# Substitutions in a minibinder against a Bradyrhizobium ester cyclase

This site on an ester cyclase from an unclassified Bradyrhizobium poses a problem of mixed chemistry. Tryptophan, proline and leucine lie among arginines, a glutamate and small polar side chains. A binder has to cover nonpolar surface while accommodating neighbours that are costly to strip of water.

Target sequence: MSEDNKSVVGRWFKEFWGNPWNPRIINELATADIVVHYPMHEPKRGRTAVLSFMTEFREAFPDLNFWGVGDLIAEGDYVVGRWEGGGTHTGPAFSDFRLGSIPAASGRKMKFAGTTVLRLQQGRIAEELGQEDALSAMLQLGLIRLPEAIEAQGRPGGPLPSGWNNMPGSPEAGR

Starting binder, a helical design of 64 residues: DAEKFFMKLVKWAKRNPKKADRYFAVMEALFENQEEEAKENGDDPEQRDYFKKIFDALKRYFRR

In silico complex, binder last:
Amino acid sequence: MSEDNKSVVGRWFKEFWGNPWNPRIINELATADIVVHYPMHEPKRGRTAVLSFMTEFREAFPDLNFWGVGDLIAEGDYVVGRWEGGGTHTGPAFSDFRLGSIPAASGRKMKFAGTTVLRLQQGRIAEELGQEDALSAMLQLGLIRLPEAIEAQGRPGGPLPSGWNNMPGSPEAGR
Amino acid sequence: DAEKFFMKLVKWAKRNPKKADRYFAVMEALFENQEEEAKENGDDPEQRDYFKKIFDALKRYFRR
């Protein structure tokens, strides 16, 4: 039972979220009322909405690809998987992000990771609820920006330890 | 009209072969899913039959 559920999720990640994309797999592996929700997007309900979402996503990011990292974990009707992936925005303007739109062919690349909990119902995915590293994706796509050096501007030294704003390895080196 | 719409899709598909391949795969998935989702979404059976005829004609035109 849980090994069968892992197999379903493995095929789903490979064929629906991977490259090449197999749209037909949704009818085999998803329930008719499937819910897919990643917080960068509004929830998608039903196979039609999920297909429409993935079509638009892959039109905007034609090289879109996600892959599993490490082993799947299963208990009862649930499977949990970690993944990485992304793509390059070389297609049309894309407006499905909750935080805003990116203009056509921005050229921006995103790579990020996440963890997804899937609930299966009779061997088909009924829910796909993810927690992606939206911070990395949104920064890379330009939909959010880090605050300019607020600690370097002499923020009052009250509750914050001075060491927190001096941590080595800041990802935004090279301003 | 249907003929105008069909020829528009043919021209688009010729200009966009990779997108057309994806379109055909998506439409196949949607039509396979059809009865359960169509009832839930309130799809008009006559409108749906119209689009299926156009899709089938496109498949024949491109030998799919």

All structures and binding changes described here are computed predictions, not measurements. Every substitution is in the binder, and each candidate is built from the running best and compared with it.

## Aspartate in place of Asn33

Aspartate at position 33 is predicted to weaken binding. It adds a negative charge to helix 2 with little change in shape. Neither this candidate nor the starting design can be placed reliably on the target, so contacts offer no explanation. Asn33 stays.

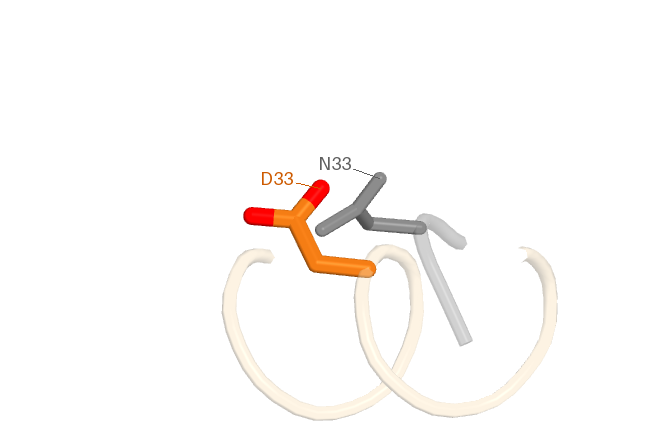
Aspartate in place of Asn33, with the old binder laid onto the new pose, the old side chain gray, the new one orange, and no target residue (blue in close-ups) near enough to draw. These views use one predicted model apiece and draw its polar contacts as dashes; some don't hold up in repeat predictions, and the text doesn't count them.

## Arginine in place of Glu28, isoleucine in place of Leu30

This pair scores below the running best. One substitution reverses a charge on helix 2, and the other moves a side-chain branch closer to the backbone. The binding geometry is uncertain, neither can be singled out, and both are dropped.

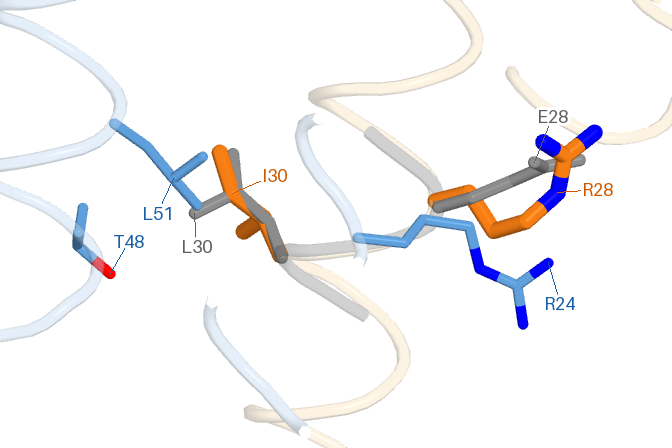
Arginine in place of Glu28 and isoleucine in place of Leu30, with target Arg24, Thr48 and Leu51.

## Serine in place of Ala25

Serine at position 25 is predicted to be tolerated, scoring about level with the running best. It adds a hydroxyl to a small helix 2 side chain, but no dependable binding mode emerges. The starting design is retained.

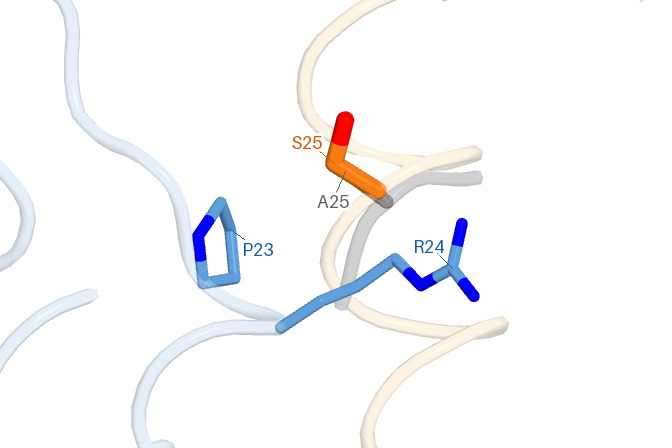
Serine in place of Ala25, with target Pro23 and Arg24.

## Tryptophan in place of Ala25, glutamine in place of Glu32

The resulting candidate is a poorer predicted binder and is set aside. Helix 2 gains a bulky ring and loses a negative charge. With its placement unresolved, the cost cannot be traced to either change.

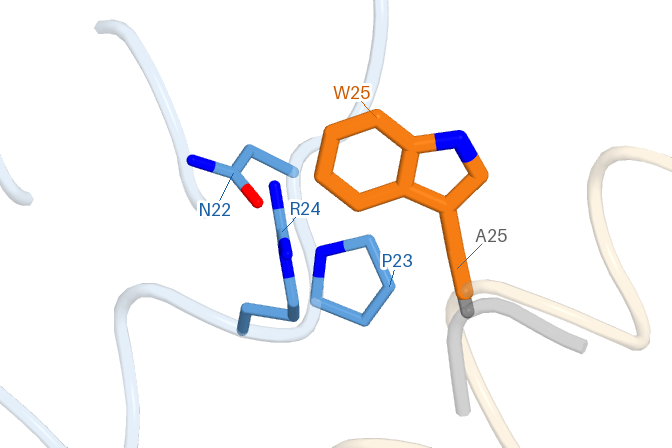
Tryptophan in place of Ala25, with target Asn22, Pro23 and Arg24.

## Glutamate in place of Arg22, tryptophan in place of Ala29

The predicted effect of these substitutions is negative. They combine a charge reversal with a large increase in volume on helix 2, again without trustworthy contacts to interpret. Neither is kept.

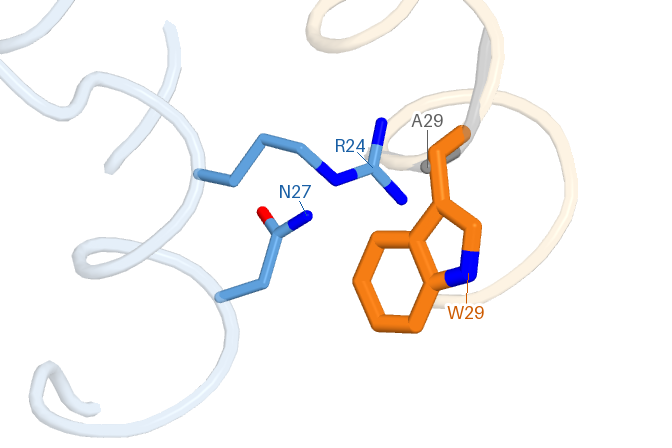
Tryptophan in place of Ala29, with target Arg24 and Asn27 and the old binder laid onto the new pose.

## Leucine in place of Ala25, alanine in place of Val26

Together these are predicted to be damaging. Nonpolar bulk shifts from one helix 2 position to its neighbour, but the docking is too uncertain to show why that hurts. The running best is unchanged.

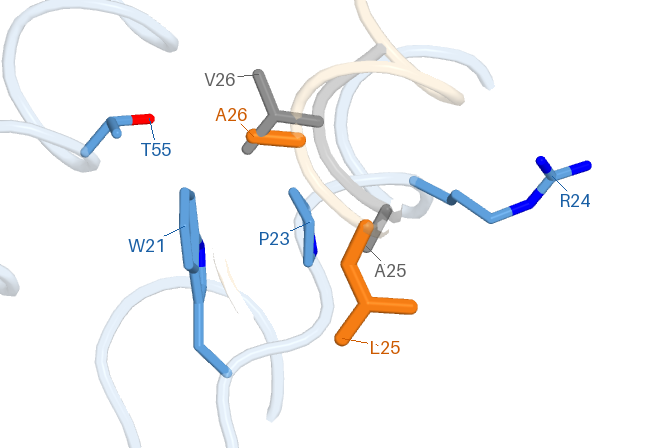
Leucine in place of Ala25 and alanine in place of Val26, with target Trp21, Pro23, Arg24 and Thr55.

## Threonine in place of Arg22, histidine in place of Asn33

This candidate scores below the running best and is discarded. Threonine generally suits a helix less well than arginine, which might contribute, though there is no reliable interface against which to check the idea.

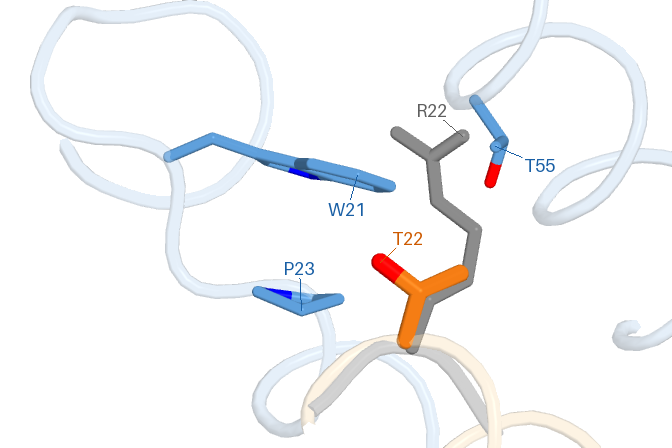
Threonine in place of Arg22, with target Trp21, Pro23 and Thr55 and the old binder laid onto the new pose.

## Leucine in place of Phe5

Leucine at position 5 leaves predicted binding about the same. Helix 1 trades an aromatic ring for a smaller nonpolar group, and the binder's position remains unsettled. The starting design is still the running best.

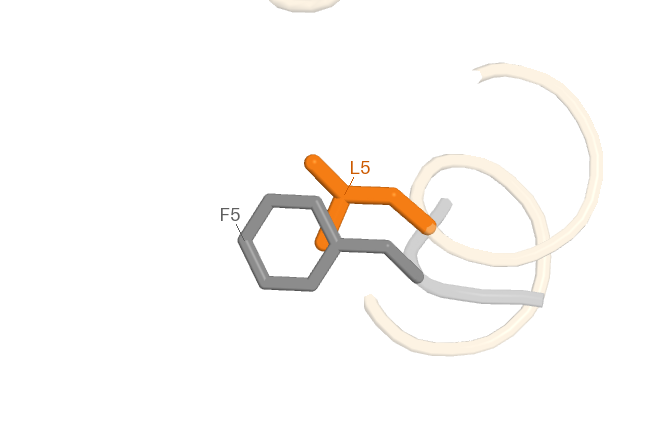
Leucine in place of Phe5, with no target residue near enough to draw.

## Serine in place of Trp12

Serine at position 12 is predicted to strengthen binding greatly, and this candidate becomes the running best. The binder now takes a definite position. On helix 1, its Phe5 lies against target Leu51, Ser52 and Thr55. On helix 2, its Glu32 forms a salt bridge with target Arg24, and its Asn33 hydrogen-bonds to target Arg47 and Thr48.

Ser12 itself, on helix 1, only grazes target Glu59. The gain therefore probably comes from removing tryptophan, whose large ring may have obstructed this arrangement.

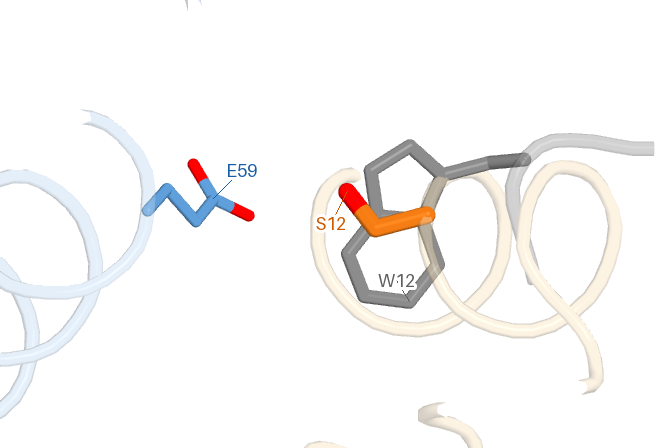
Serine in place of Trp12, with target Glu59 and the old binder laid onto the new pose.

## Leucine in place of Phe5, alanine in place of Glu32, aspartate in place of Asn33

This combination is predicted to be advantageous and is carried forward. Binder Asp33 still rests against target Arg47 but exchanges asparagine's hydrogen bonds for a salt bridge with it. Of phenylalanine's contacts, binder Leu5 keeps only target Ser52. Binder Ala32 gives up the salt bridge to target Arg24 and a hydrogen bond to target Asn27, which it now just brushes. Elsewhere, binder Val26 meets target Leu51, while binder Ala29 leaves target Arg24.

The new charge pair may offset these losses, but no single substitution can be credited. Aspartate alone is predicted to hurt the starting design, so its value may depend on the binder already being in position.

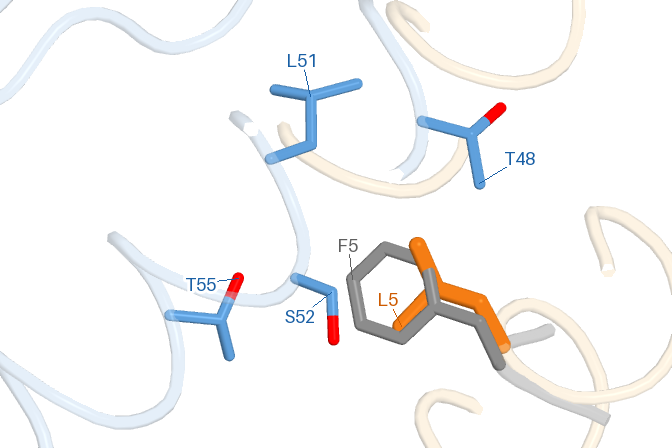
Leucine in place of Phe5, with target Thr48, Leu51, Ser52 and Thr55.

## Phenylalanine in place of Leu9

Phenylalanine at position 9 makes a far poorer predicted binder. On helix 1, leucine hardly reaches target Thr55, whereas the ring presses against it, and binder Val26 loses its contact with target Leu51. A plausible reading is that the extra bulk props helix 2 away from the nonpolar surface. Leu9 stays.

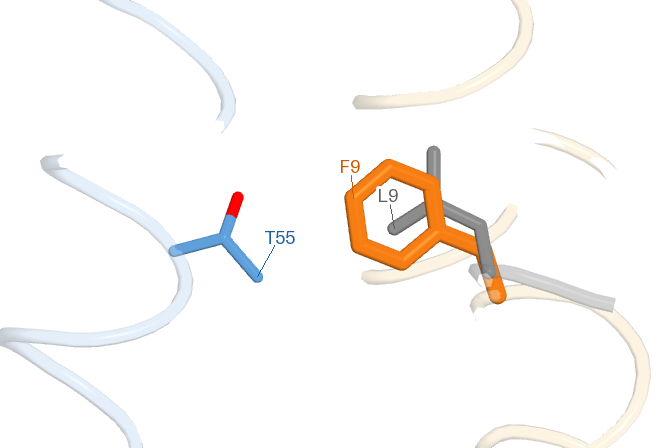
Phenylalanine in place of Leu9, with target Thr55.

## Serine in place of Ala25, isoleucine in place of Phe31

The pair scores above the running best and replaces it. Binder Ser25 sits against target Pro23 just as alanine does, and neither residue at position 31 has a lasting target contact. The gains appear elsewhere on helix 2, where Ala29 regains target Arg24 and Leu30 reaches target Leu51.

This suggests a small reseating of the helix. Serine alone is neutral in the starting design, but that different background does not establish isoleucine as the cause.

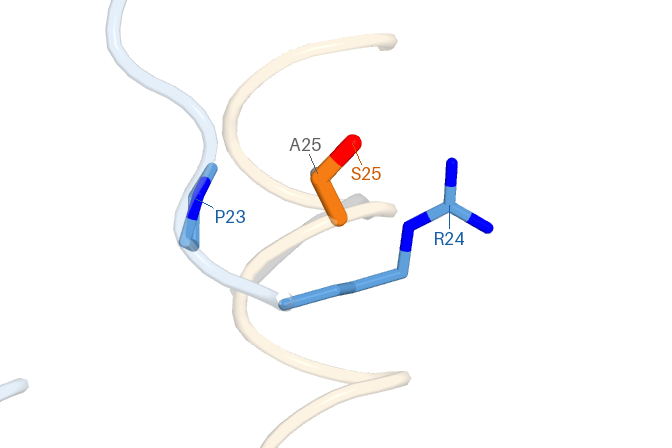
Serine in place of Ala25, with target Pro23 and Arg24.

## Leucine in place of Ala29

Leucine at position 29 is predicted to be severely damaging and is not kept. Alanine nestles against target Arg24 and Leu51, with a backbone hydrogen bond linking it to target Asn27. Leucine touches all of these and target Pro23, but that hydrogen bond disappears. Binder Leu30 also loses target Leu51, and binder Asp33 loses both its packing and its salt bridge with target Arg47.

New polar links from binder Ser12 and Arg15 to target Glu59 do not compensate. The likely lesson is that position 29 must be small for helix 2 to lie close, which also fits the earlier candidate with tryptophan there.

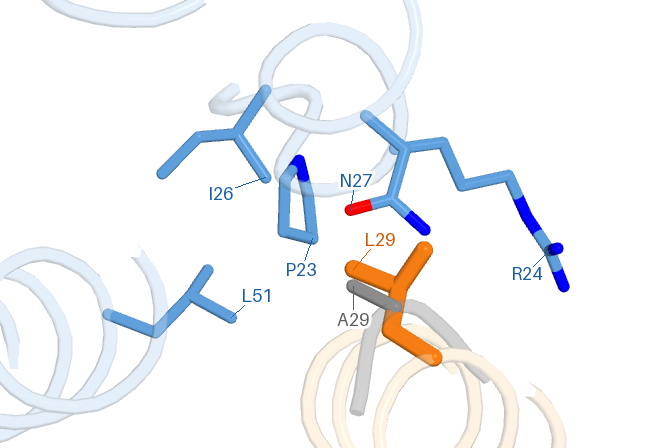
Leucine in place of Ala29, with target Pro23, Arg24, Ile26, Asn27 and Leu51.

## Phenylalanine in place of Arg22, isoleucine in place of Pro45

The predicted effect is positive, and both substitutions join the running best. Where binder Arg22 leans only on target Trp21, phenylalanine also covers Thr55 and Arg58. An aromatic ring suits the indole, the threonine methyl and the arginine's hydrocarbon stem.

Position 45, in binder helix 3, makes no persistent target contact before or after. Phenylalanine is thus the more obvious explanation, although removing proline could also help by steadying the fold.

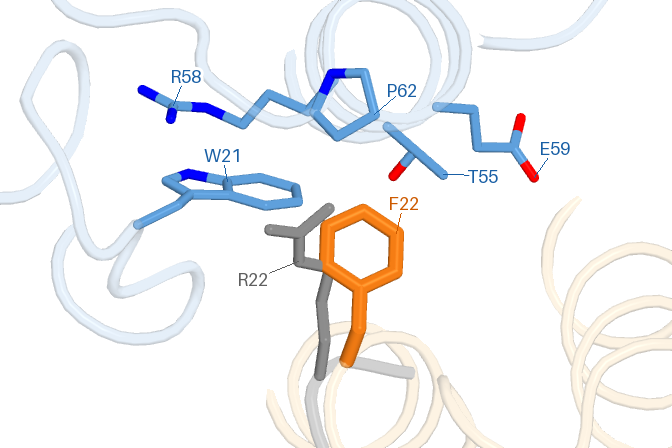
Phenylalanine in place of Arg22, with target Trp21, Thr55, Arg58, Glu59 and Pro62.

## Isoleucine in place of Leu5 and Tyr23, leucine in place of Glu36

These three are predicted to weaken binding, and none is retained. In the running best, Leu5 spans target Thr48, Leu51 and Ser52, but isoleucine reaches only Ser52. Binder Tyr23 lies against target Glu59 and hydrogen-bonds to it, while isoleucine there finds no stable partner. Binder Leu36 touches target Asn27 and Arg47 but cannot reproduce glutamate's salt bridges to Arg47 and Arg124.

Binder Val26 and Ala32 also lose target Pro23 and Asn27, respectively. In return, binder Ser12 and Phe22 engage target Glu59, and binder Asp33 hydrogen-bonds to target Thr48. The lost polar pairings plausibly outweigh these gains, though the effects cannot be separated.

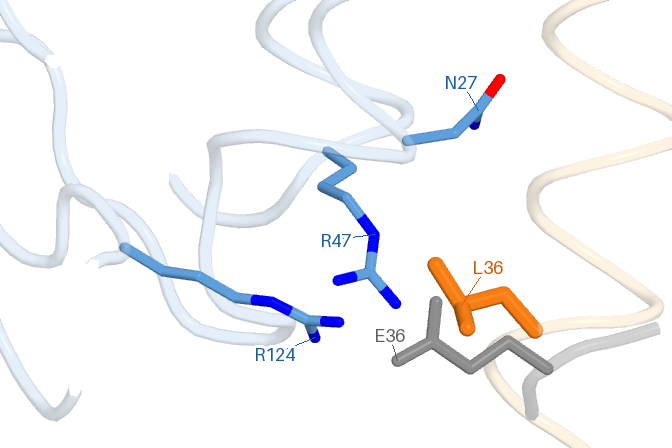
Leucine in place of Glu36, with target Asn27, Arg47 and Arg124.

## Glycine in place of Ala2, tyrosine in place of Lys19, arginine in place of Glu36

This candidate is a poorer predicted binder, so the running best stands. Binder Arg36 hydrogen-bonds to the backbone of target Asn27, but puts a positive charge beside target Arg47 and Arg124, where glutamate forms salt bridges. Binder Val26 and Ala32 again lose target Pro23 and Asn27.

Binder position 2 only skims target Thr48 either way, and Tyr19, in a loop, loses lysine's faint contacts with target Arg58, Glu59 and Pro62. Losing the acid at position 36 is the likeliest cause, consistent with the leucine candidate, but it is not tested alone.

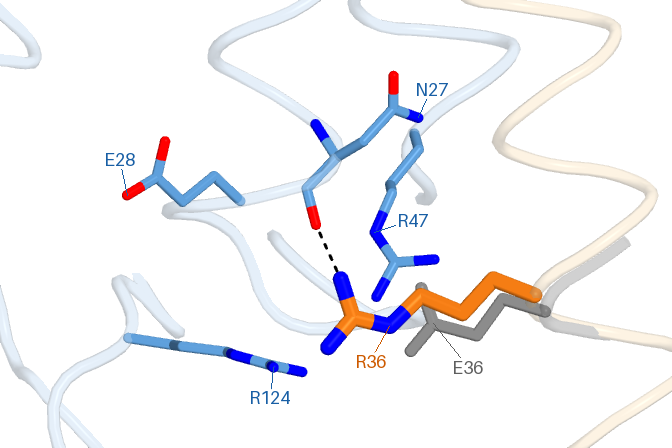
Arginine in place of Glu36, with target Asn27, Glu28, Arg47 and Arg124.

## The overall best and what the target wants

The overall best is the candidate that introduces Phe22 and Ile45, and it also carries Leu5, Ser12, Ser25, Ile31, Ala32 and Asp33. It is a far better predicted binder than the start, with a confidently modelled interface.

Final sequence: DAEKLFMKLVKSAKRNPKKADFYFSVMEALIADQEEEAKENGDDIEQRDYFKKIFDALKRYFRR

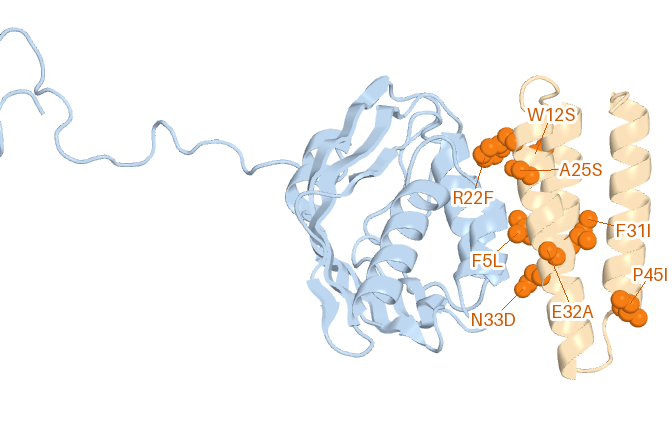
The whole final complex, with the target pale blue, the binder pale orange and the side chains that differ from the start as orange spheres.

The predictions favor an interface carried by binder helix 2, with its chemistry matched to the target along its length. At one end they favor aromatic residues: Phe22 against target Trp21, Thr55 and Arg58, and Tyr23 hydrogen-bonding to target Glu59. At the other they favor acids, with Asp33 facing target Arg47 and Glu36 pairing with target Arg47 and Arg124. Between them, small Ser25, Ala29 and Ala32 fit against target Pro23, Arg24 and Asn27. Medium nonpolar side chains complete the cover, with Val26 on target Trp21 and Pro23, and both Leu30 and helix 1's Leu5 on target Leu51.

Most of these preferences are inferred from contacts and combined substitutions, as is the advice to avoid a nonpolar or positive residue at binder position 36. The clearest single-substitution evidence concerns size. The predictions favor serine over tryptophan at binder position 12, leucine over phenylalanine at 9, and alanine over leucine at 29. They disfavor extra bulk at these positions, even when the larger side chain itself touches more of the target.